Side-chain replacements in a minibinder against a DUF3168 domain-containing protein

The target was a DUF3168 domain-containing protein, represented by this sequence: MYLPDQELFDYIYSASQEMGFDTYDHLPMQSENAEYPFVNIGDVQQLNIANKTAIGAELHITLNVWGDSESRFTVSKMSEKLAELANRVLITDHFRFVGRPSRTDKQILTDTSVPDTVLKHGIVALVFTLG

Its binding site combined a largely nonpolar helical surface with neighbouring loops rich in acidic residues. The starting design was a helical minibinder of 89 residues: GEAELERAVQRLARALKESGDREAREYLLFLARRIVNSDDDEQIRRSLSNVYALAALYGVPMPPRPRGGMSPGEFAMVKRVMRRELARQ

This is the structural model for those sequences.
Amino acid sequence: MYLPDQELFDYIYSASQEMGFDTYDHLPMQSENAEYPFVNIGDVQQLNIANKTAIGAELHITLNVWGDSESRFTVSKMSEKLAELANRVLITDHFRFVGRPSRTDKQILTDTSVPDTVLKHGIVALVFTLG
Amino acid sequence: GEAELERAVQRLARALKESGDREAREYLLFLARRIVNSDDDEQIRRSLSNVYALAALYGVPMPPRPRGGMSPGEFAMVKRVMRRELARQ
């Protein structure tokens, strides 16, 4: 039995790496020496949708781009490039994912939750449907 | 090495100029000035990391960076490369 959420995750993770971005499936720990900017690929949420004609599924995935105070430009551009994945049909070994660009959400936030530290946080929420 | 980094930065500067993306080119110059003028090793490392991210965005290969830190000689080398790039504008 093949898992569409896992195959989508793996595709997106590899696509971020192919764009040249430092990419993690978790928030990196200090011992990993991750440097800004980097990408964190979040978990896929799969919503199965019954309709009158067929079984459908929506898959939602959040991509996080983290940068330091000087990274606003790169975080913004990295977020834009990652958001472009929503303009595609992604083909994996067993599934076809049709991107839904009108349902893509992109935000750049300033994070000041750590004292004396300013971070830039790009949030890219992508939506795909099984084709 | 210094020659590899300098060639990569030159390719990046050329790619940015040819792209017509003035904001990206100004950002590279901002990072270069920050590297050259800073006395804070951590600030230099952060600025260099953003140069690498900018290169990735424009498809320009970069030489590997030392994991964990840079020696004083490596900081001086990076400053020399960026100083020469600023002079090329």

In the starting complex, the binder's second helix lay against target Glu70 and Phe73. Its third helix ran from target Glu35 and Asp68 to a patch formed by Phe21, Pro37, Thr74, Lys77 and Met78. All complexes were modelled, and every binding outcome was predicted from them rather than measured. Each step altered the best design so far and was judged against it.

Once Ser49→Asn was made in the third helix, the binder was predicted to bind more tightly. Serine had hydrogen-bonded to the backbone of target Tyr36, whereas asparagine bonded to Glu35. The longer amide side chain may have been better placed to donate a hydrogen bond to this loop. The replacement was kept.

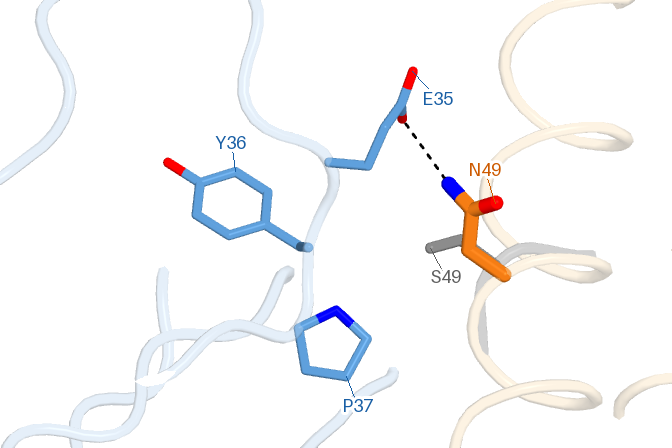
Ser49→Asn near target Glu35, Tyr36 and Pro37, with the old side chain gray, the new one orange and target residues blue. Here and below, any dashes link polar atoms that lie close in one sampled model; a bond that most other predictions lack is treated as absent in the text.

With Ala24→Phe in the second helix, predicted binding strength was far lower than for the best design so far. Alanine had rested against target Phe73, and the variant could not be placed reliably on the target. Probably there was no room for a second ring, and alanine stayed.

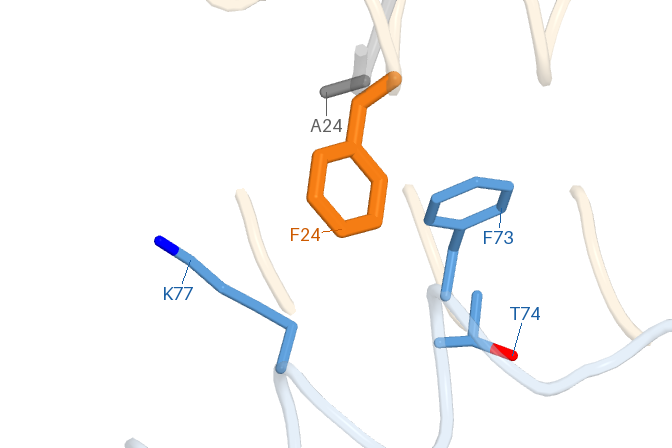
Ala24→Phe beside target Phe73, Thr74 and Lys77.

Arg45→Ile, in the third helix, made the modelled interaction much weaker. Arginine had formed a salt bridge with target Glu35, which the short, uncharged isoleucine only grazed. Packing against target Thr74 also passed from binder Leu57 to Asn50. The lost charge pair was the likeliest cause, and the replacement was discarded.

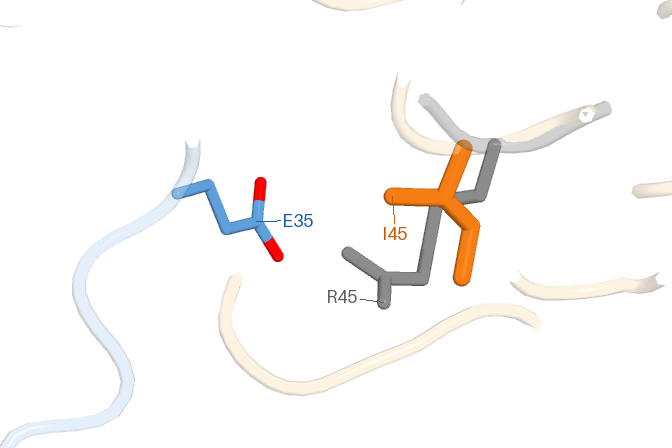
Arg45→Ile beside target Glu35.

Comparing the combination of Tyr27→His, Arg34→Asn, Arg45→Asp and Ala53→Lys with the best design so far gave the latter a large advantage in predicted binding. No dependable complex emerged. The replacements removed the arginines paired with target Glu70 and Glu35 and altered residues lying against Thr74, so blame could not be assigned to any one. None was retained.

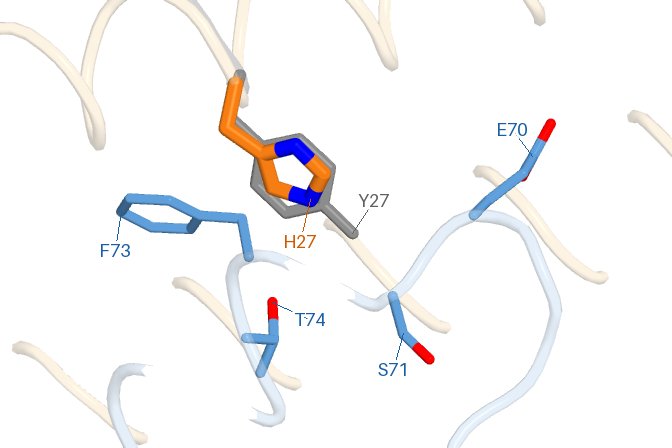
Tyr27→His with target Glu70, Ser71, Phe73 and Thr74.

With Arg45→Lys in place, the binder was expected to hold the target more tightly. Lysine preserved the salt bridge to target Glu35, and a binder loop now engaged the same residue, Arg65 through a salt bridge and Gly68 through a backbone hydrogen bond. Taken with the isoleucine result, this suggested that positive charge mattered here, and that the slimmer lysine left room for the loop. Lys45 was carried forward.

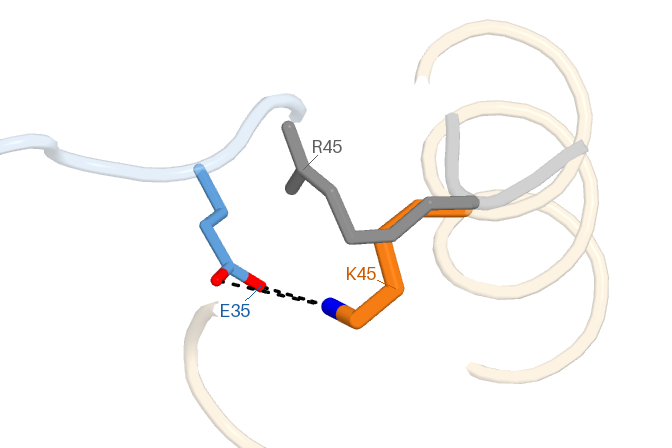
Arg45→Lys beside target Glu35.

For Tyr27→His alone, computed binding strength was far lower. From the second helix, tyrosine had hydrogen-bonded to the backbone of target Glu70 while lying against Phe73 and Thr74. Histidine kept only the Phe73 contact, and binder Ala53 and Leu57 also lost touch with target Thr74. The smaller ring apparently could not span this surface, so tyrosine remained.

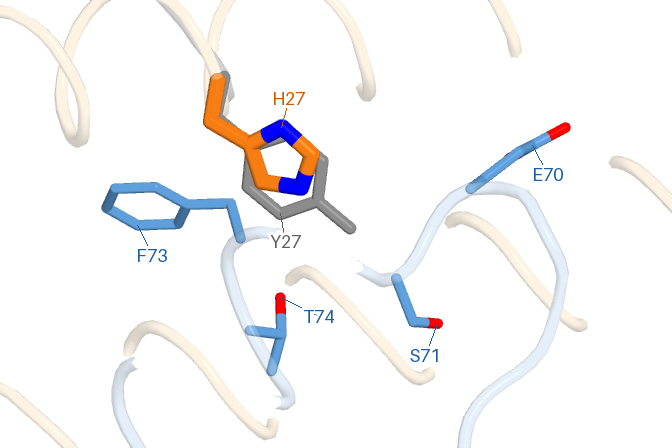
Tyr27→His near target Glu70, Ser71, Phe73 and Thr74.

Relative to the best design so far, Ala53→Ser in the third helix made the predicted interaction much weaker. The alanine methyl had sat against target Pro37 and Thr74, but serine touched only Pro37. Burying a hydroxyl there was probably costly, and a new hydrogen bond from binder Asn49 to the backbone of target Tyr36 did not compensate. Serine was rejected.

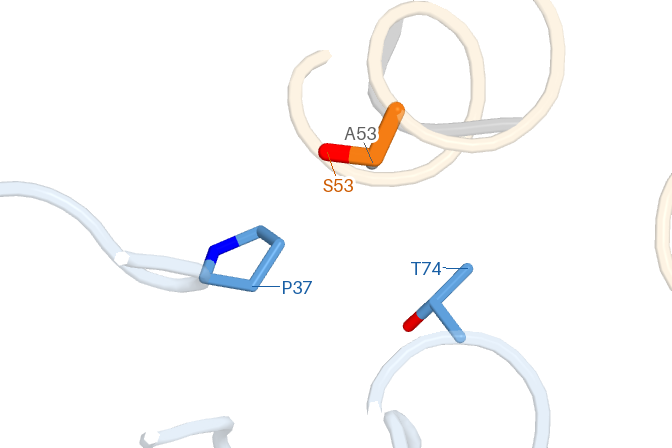
Ala53→Ser with target Pro37 and Thr74.

When Ala53→Leu was set against the best design so far, predicted binding heavily favoured the existing design. Leucine kept target Pro37 and reached Phe21 and Met78, but lost Thr74. Binder Ala56, Leu57 and Gly68 also gave up contacts with target Gly20, Thr74 and Glu35, respectively. The larger side chain seemed to gain its contacts by displacing its neighbours, and it was not kept.

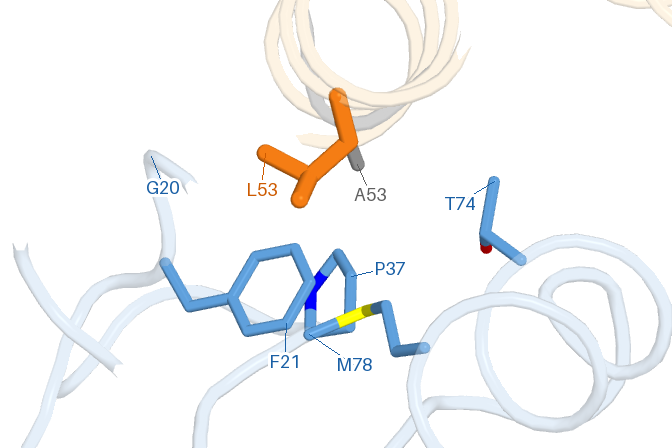
Ala53→Leu among target Gly20, Phe21, Pro37, Thr74 and Met78.

Once Ala24→Glu, Arg46→Tyr, Leu57→Ile and Arg67→Leu were introduced together, the binder was predicted to bind far more loosely. Glu24 took over the salt bridge to target Lys77 from binder Asp21, and Tyr46 added packing against target Glu35 and Tyr36. However, Ile57 lacked leucine's contacts with target Thr74 and Met78, loop residue 67 lost its salt bridge to target Asp22, and binder Arg34 moved its salt bridge from target Glu70 to Asp68. These effects could not be separated, and the set was dropped.

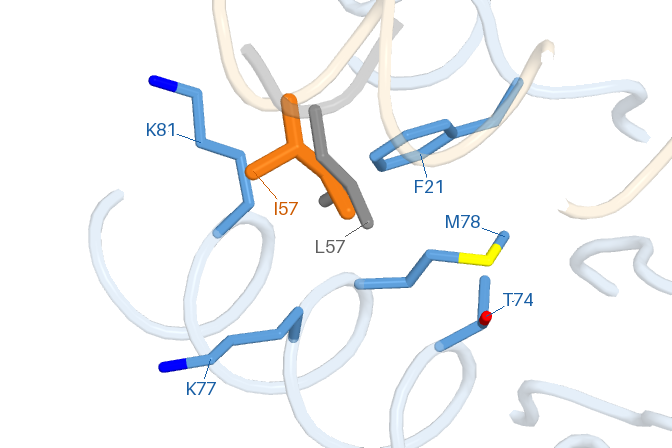
Leu57→Ile among target Phe21, Thr74, Lys77, Met78 and Lys81.

For the variant combining Arg46→Glu, Asn50→Arg, Ala53→Lys and Leu57→Tyr, all in the third helix, modelled binding strength was much lower. Its position on the target was uncertain. Asn50 had hydrogen-bonded to target Asp68, Ser71 and Thr74. Losing that network, placing an acid near target Asp68 and crowding the nonpolar patch could each have contributed. The variant was set aside.

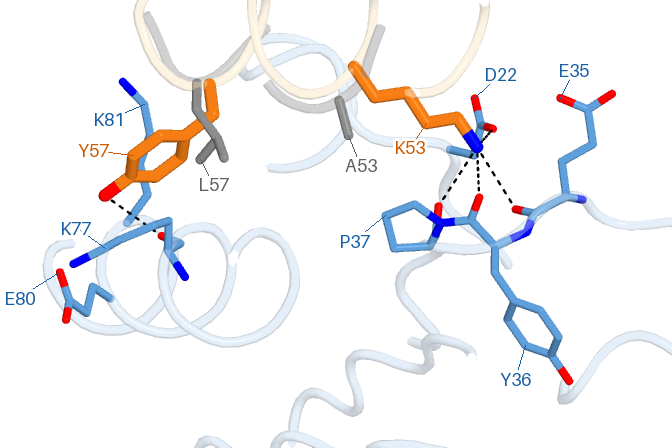
Leu57→Tyr and Ala53→Lys with target residues including Asp22, Pro37, Lys77 and Lys81.

Ala24→Val made the computed interaction weaker. Valine still touched target Phe73, but contact with target Thr74 shifted from binder Leu57 to Asn50 and Leu54. Even modest extra bulk appeared to reseat the helices, consistent with the greater penalty for phenylalanine. Alanine was again retained.

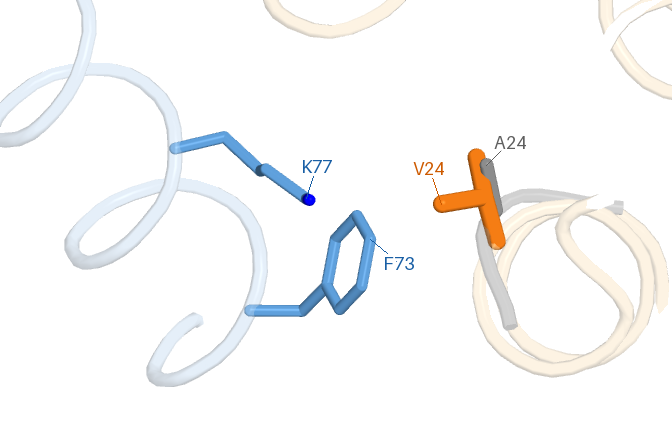
Ala24→Val beside target Phe73 and Lys77.

Between Phe30→Met, in the second helix, and the best design so far, predicted binding was about tied. Phenylalanine had leaned on target Glu70. Methionine made no lasting contact, while binder Ser47 gained a hydrogen bond to that glutamate. The ring therefore seemed dispensable, although the replacement was not adopted.

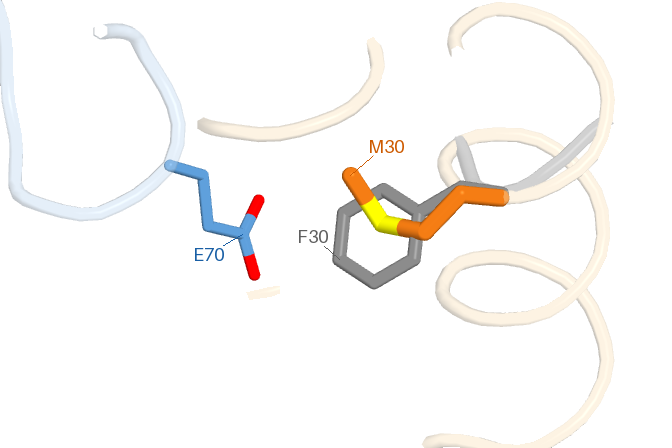
Phe30→Met near target Glu70.

After Pro66→Asn in the loop following the third helix, the binder was expected to bind more loosely. Proline itself had only brushed target Glu35, and asparagine made no stable contact, yet binder Arg65 and Gly68 both lost their bonds to that glutamate. The rigid proline may have held its neighbours in position, and it was left in place.

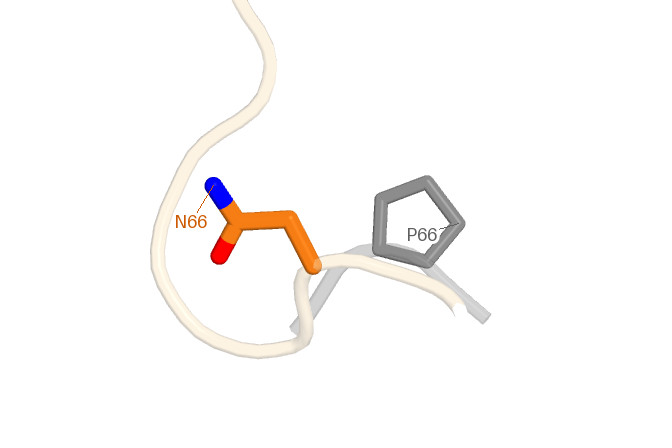
Pro66→Asn in the binder loop, with no target residue near enough to be drawn.

Predicted binding strength for Leu57→Phe was far below that of the best design so far. Leucine had nestled among target Phe21, Thr74, Lys77 and Met78, whereas the variant gave no trustworthy binding arrangement. Since both residues are hydrophobic, the size and flat shape of the ring were the likely problem. Leucine stayed.

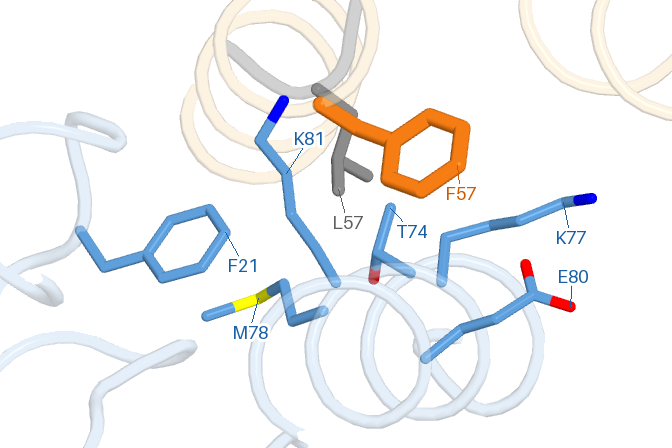
Leu57→Phe with target residues including Phe21, Thr74, Lys77 and Met78.

Asn49→Gly greatly weakened the modelled interaction. The hydrogen bond to target Glu35 disappeared, leaving only glancing contact with Tyr36 and Pro37. Glycine also tends to destabilise helices, which may have added to the cost. Asparagine was kept.

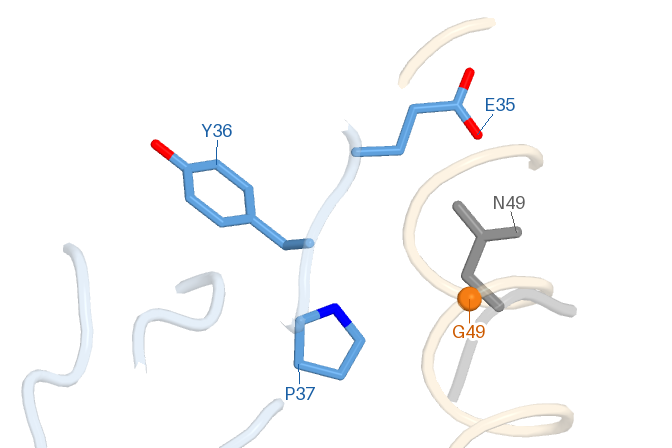
Asn49→Gly near target Glu35, Tyr36 and Pro37.

Weighing Phe30→Asp, Arg34→Lys, Asp41→Pro and Arg83→Ala together against the best design so far gave the variant the advantage in predicted binding. Asp30 no longer touched target Glu70, and Lys34 rested against it without arginine's salt bridge. Instead, binder Gln43 and Ser47 hydrogen-bonded to that glutamate, perhaps because removing the ring improved access. Binder positions 41 and 83, in the third and fourth helices, had no persistent target contact before or after. No single replacement could be credited, and all four were carried forward.

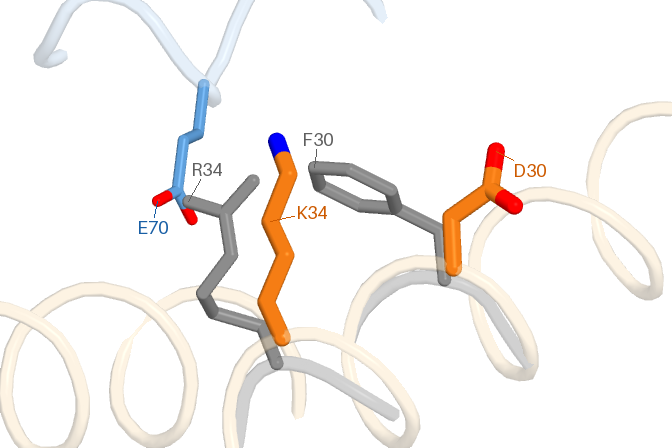
Arg34→Lys and Phe30→Asp near target Glu70.

With Glu23→Val, Arg46→Lys, Ala53→Pro and Ala56→Pro, the binder was predicted to bind more loosely. Val23 still touched target Phe73, and Pro53 added contacts with target Phe21 and Met78. However, Lys46 scarcely reached target Asp68, Pro56 lost alanine's close fit against target Gly20 and Phe21, and binder Leu57 left target Thr74. The prolines may have distorted the third helix, though their effect was not isolated. The set was discarded.

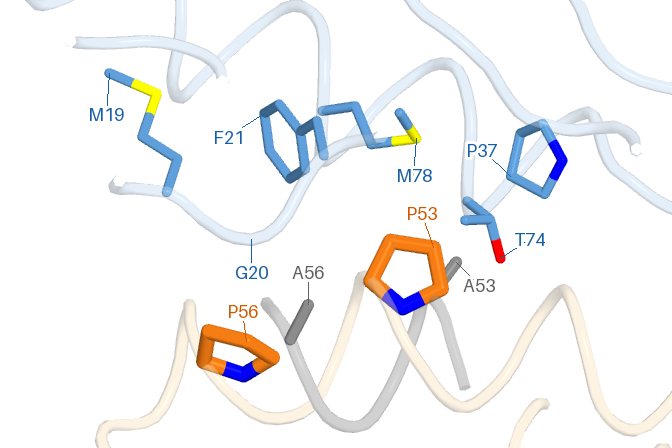
Ala53→Pro and Ala56→Pro with target Met19, Gly20, Phe21, Pro37, Thr74 and Met78.

The best design overall thus carried Phe30→Asp, Arg34→Lys, Asp41→Pro, Arg45→Lys, Ser49→Asn and Arg83→Ala. It was predicted to bind far better than the starting design, and its interface was modelled with confidence. Its sequence was: GEAELERAVQRLARALKESGDREAREYLLDLARKIVNSDDPEQIKRSLNNVYALAALYGVPMPPRPRGGMSPGEFAMVKRVMARELARQ

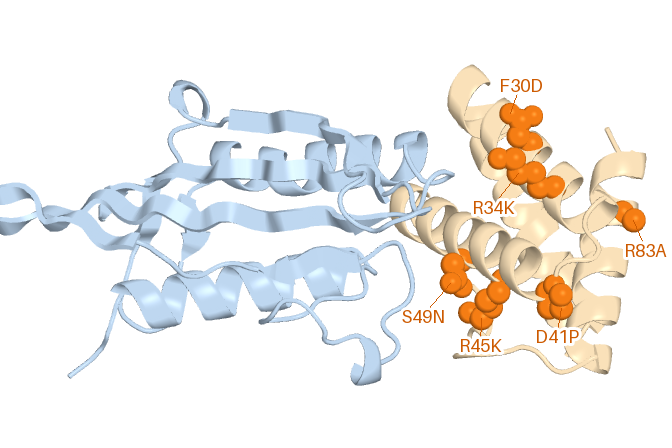
The final complex, with the target pale blue, the binder pale orange and side chains that differ from the start as orange spheres.

Taken together, the predictions favoured a closely fitted nonpolar centre with polar partners for the target's acidic loops. At the centre, the binder did best with alanine at 24 against target Phe73, alanine at 53 against target Pro37 and Thr74, and leucine at 57 against target Phe21, Thr74, Lys77 and Met78. Tyrosine at 27 supplied both packing and a hydrogen bond to the target backbone. Binder Asn50, Leu54 and Ala56 completed this surface but were never varied alone.

Around the centre, the predictions favoured meeting target Glu35 with a positive residue at binder position 45, preferably lysine, a hydrogen-bonding asparagine at 49, and a loop retaining Pro66. In the final model, that loop's Arg65 and Arg67 paired with target Asp22, while binder Gln43 and Ser47 hydrogen-bonded to target Glu70 with no need for a ring at position 30. The predictions disfavoured added bulk at binder positions 24, 53 and 57, a polar group at 53, histidine at 27, loss of charge at 45 and glycine at 49.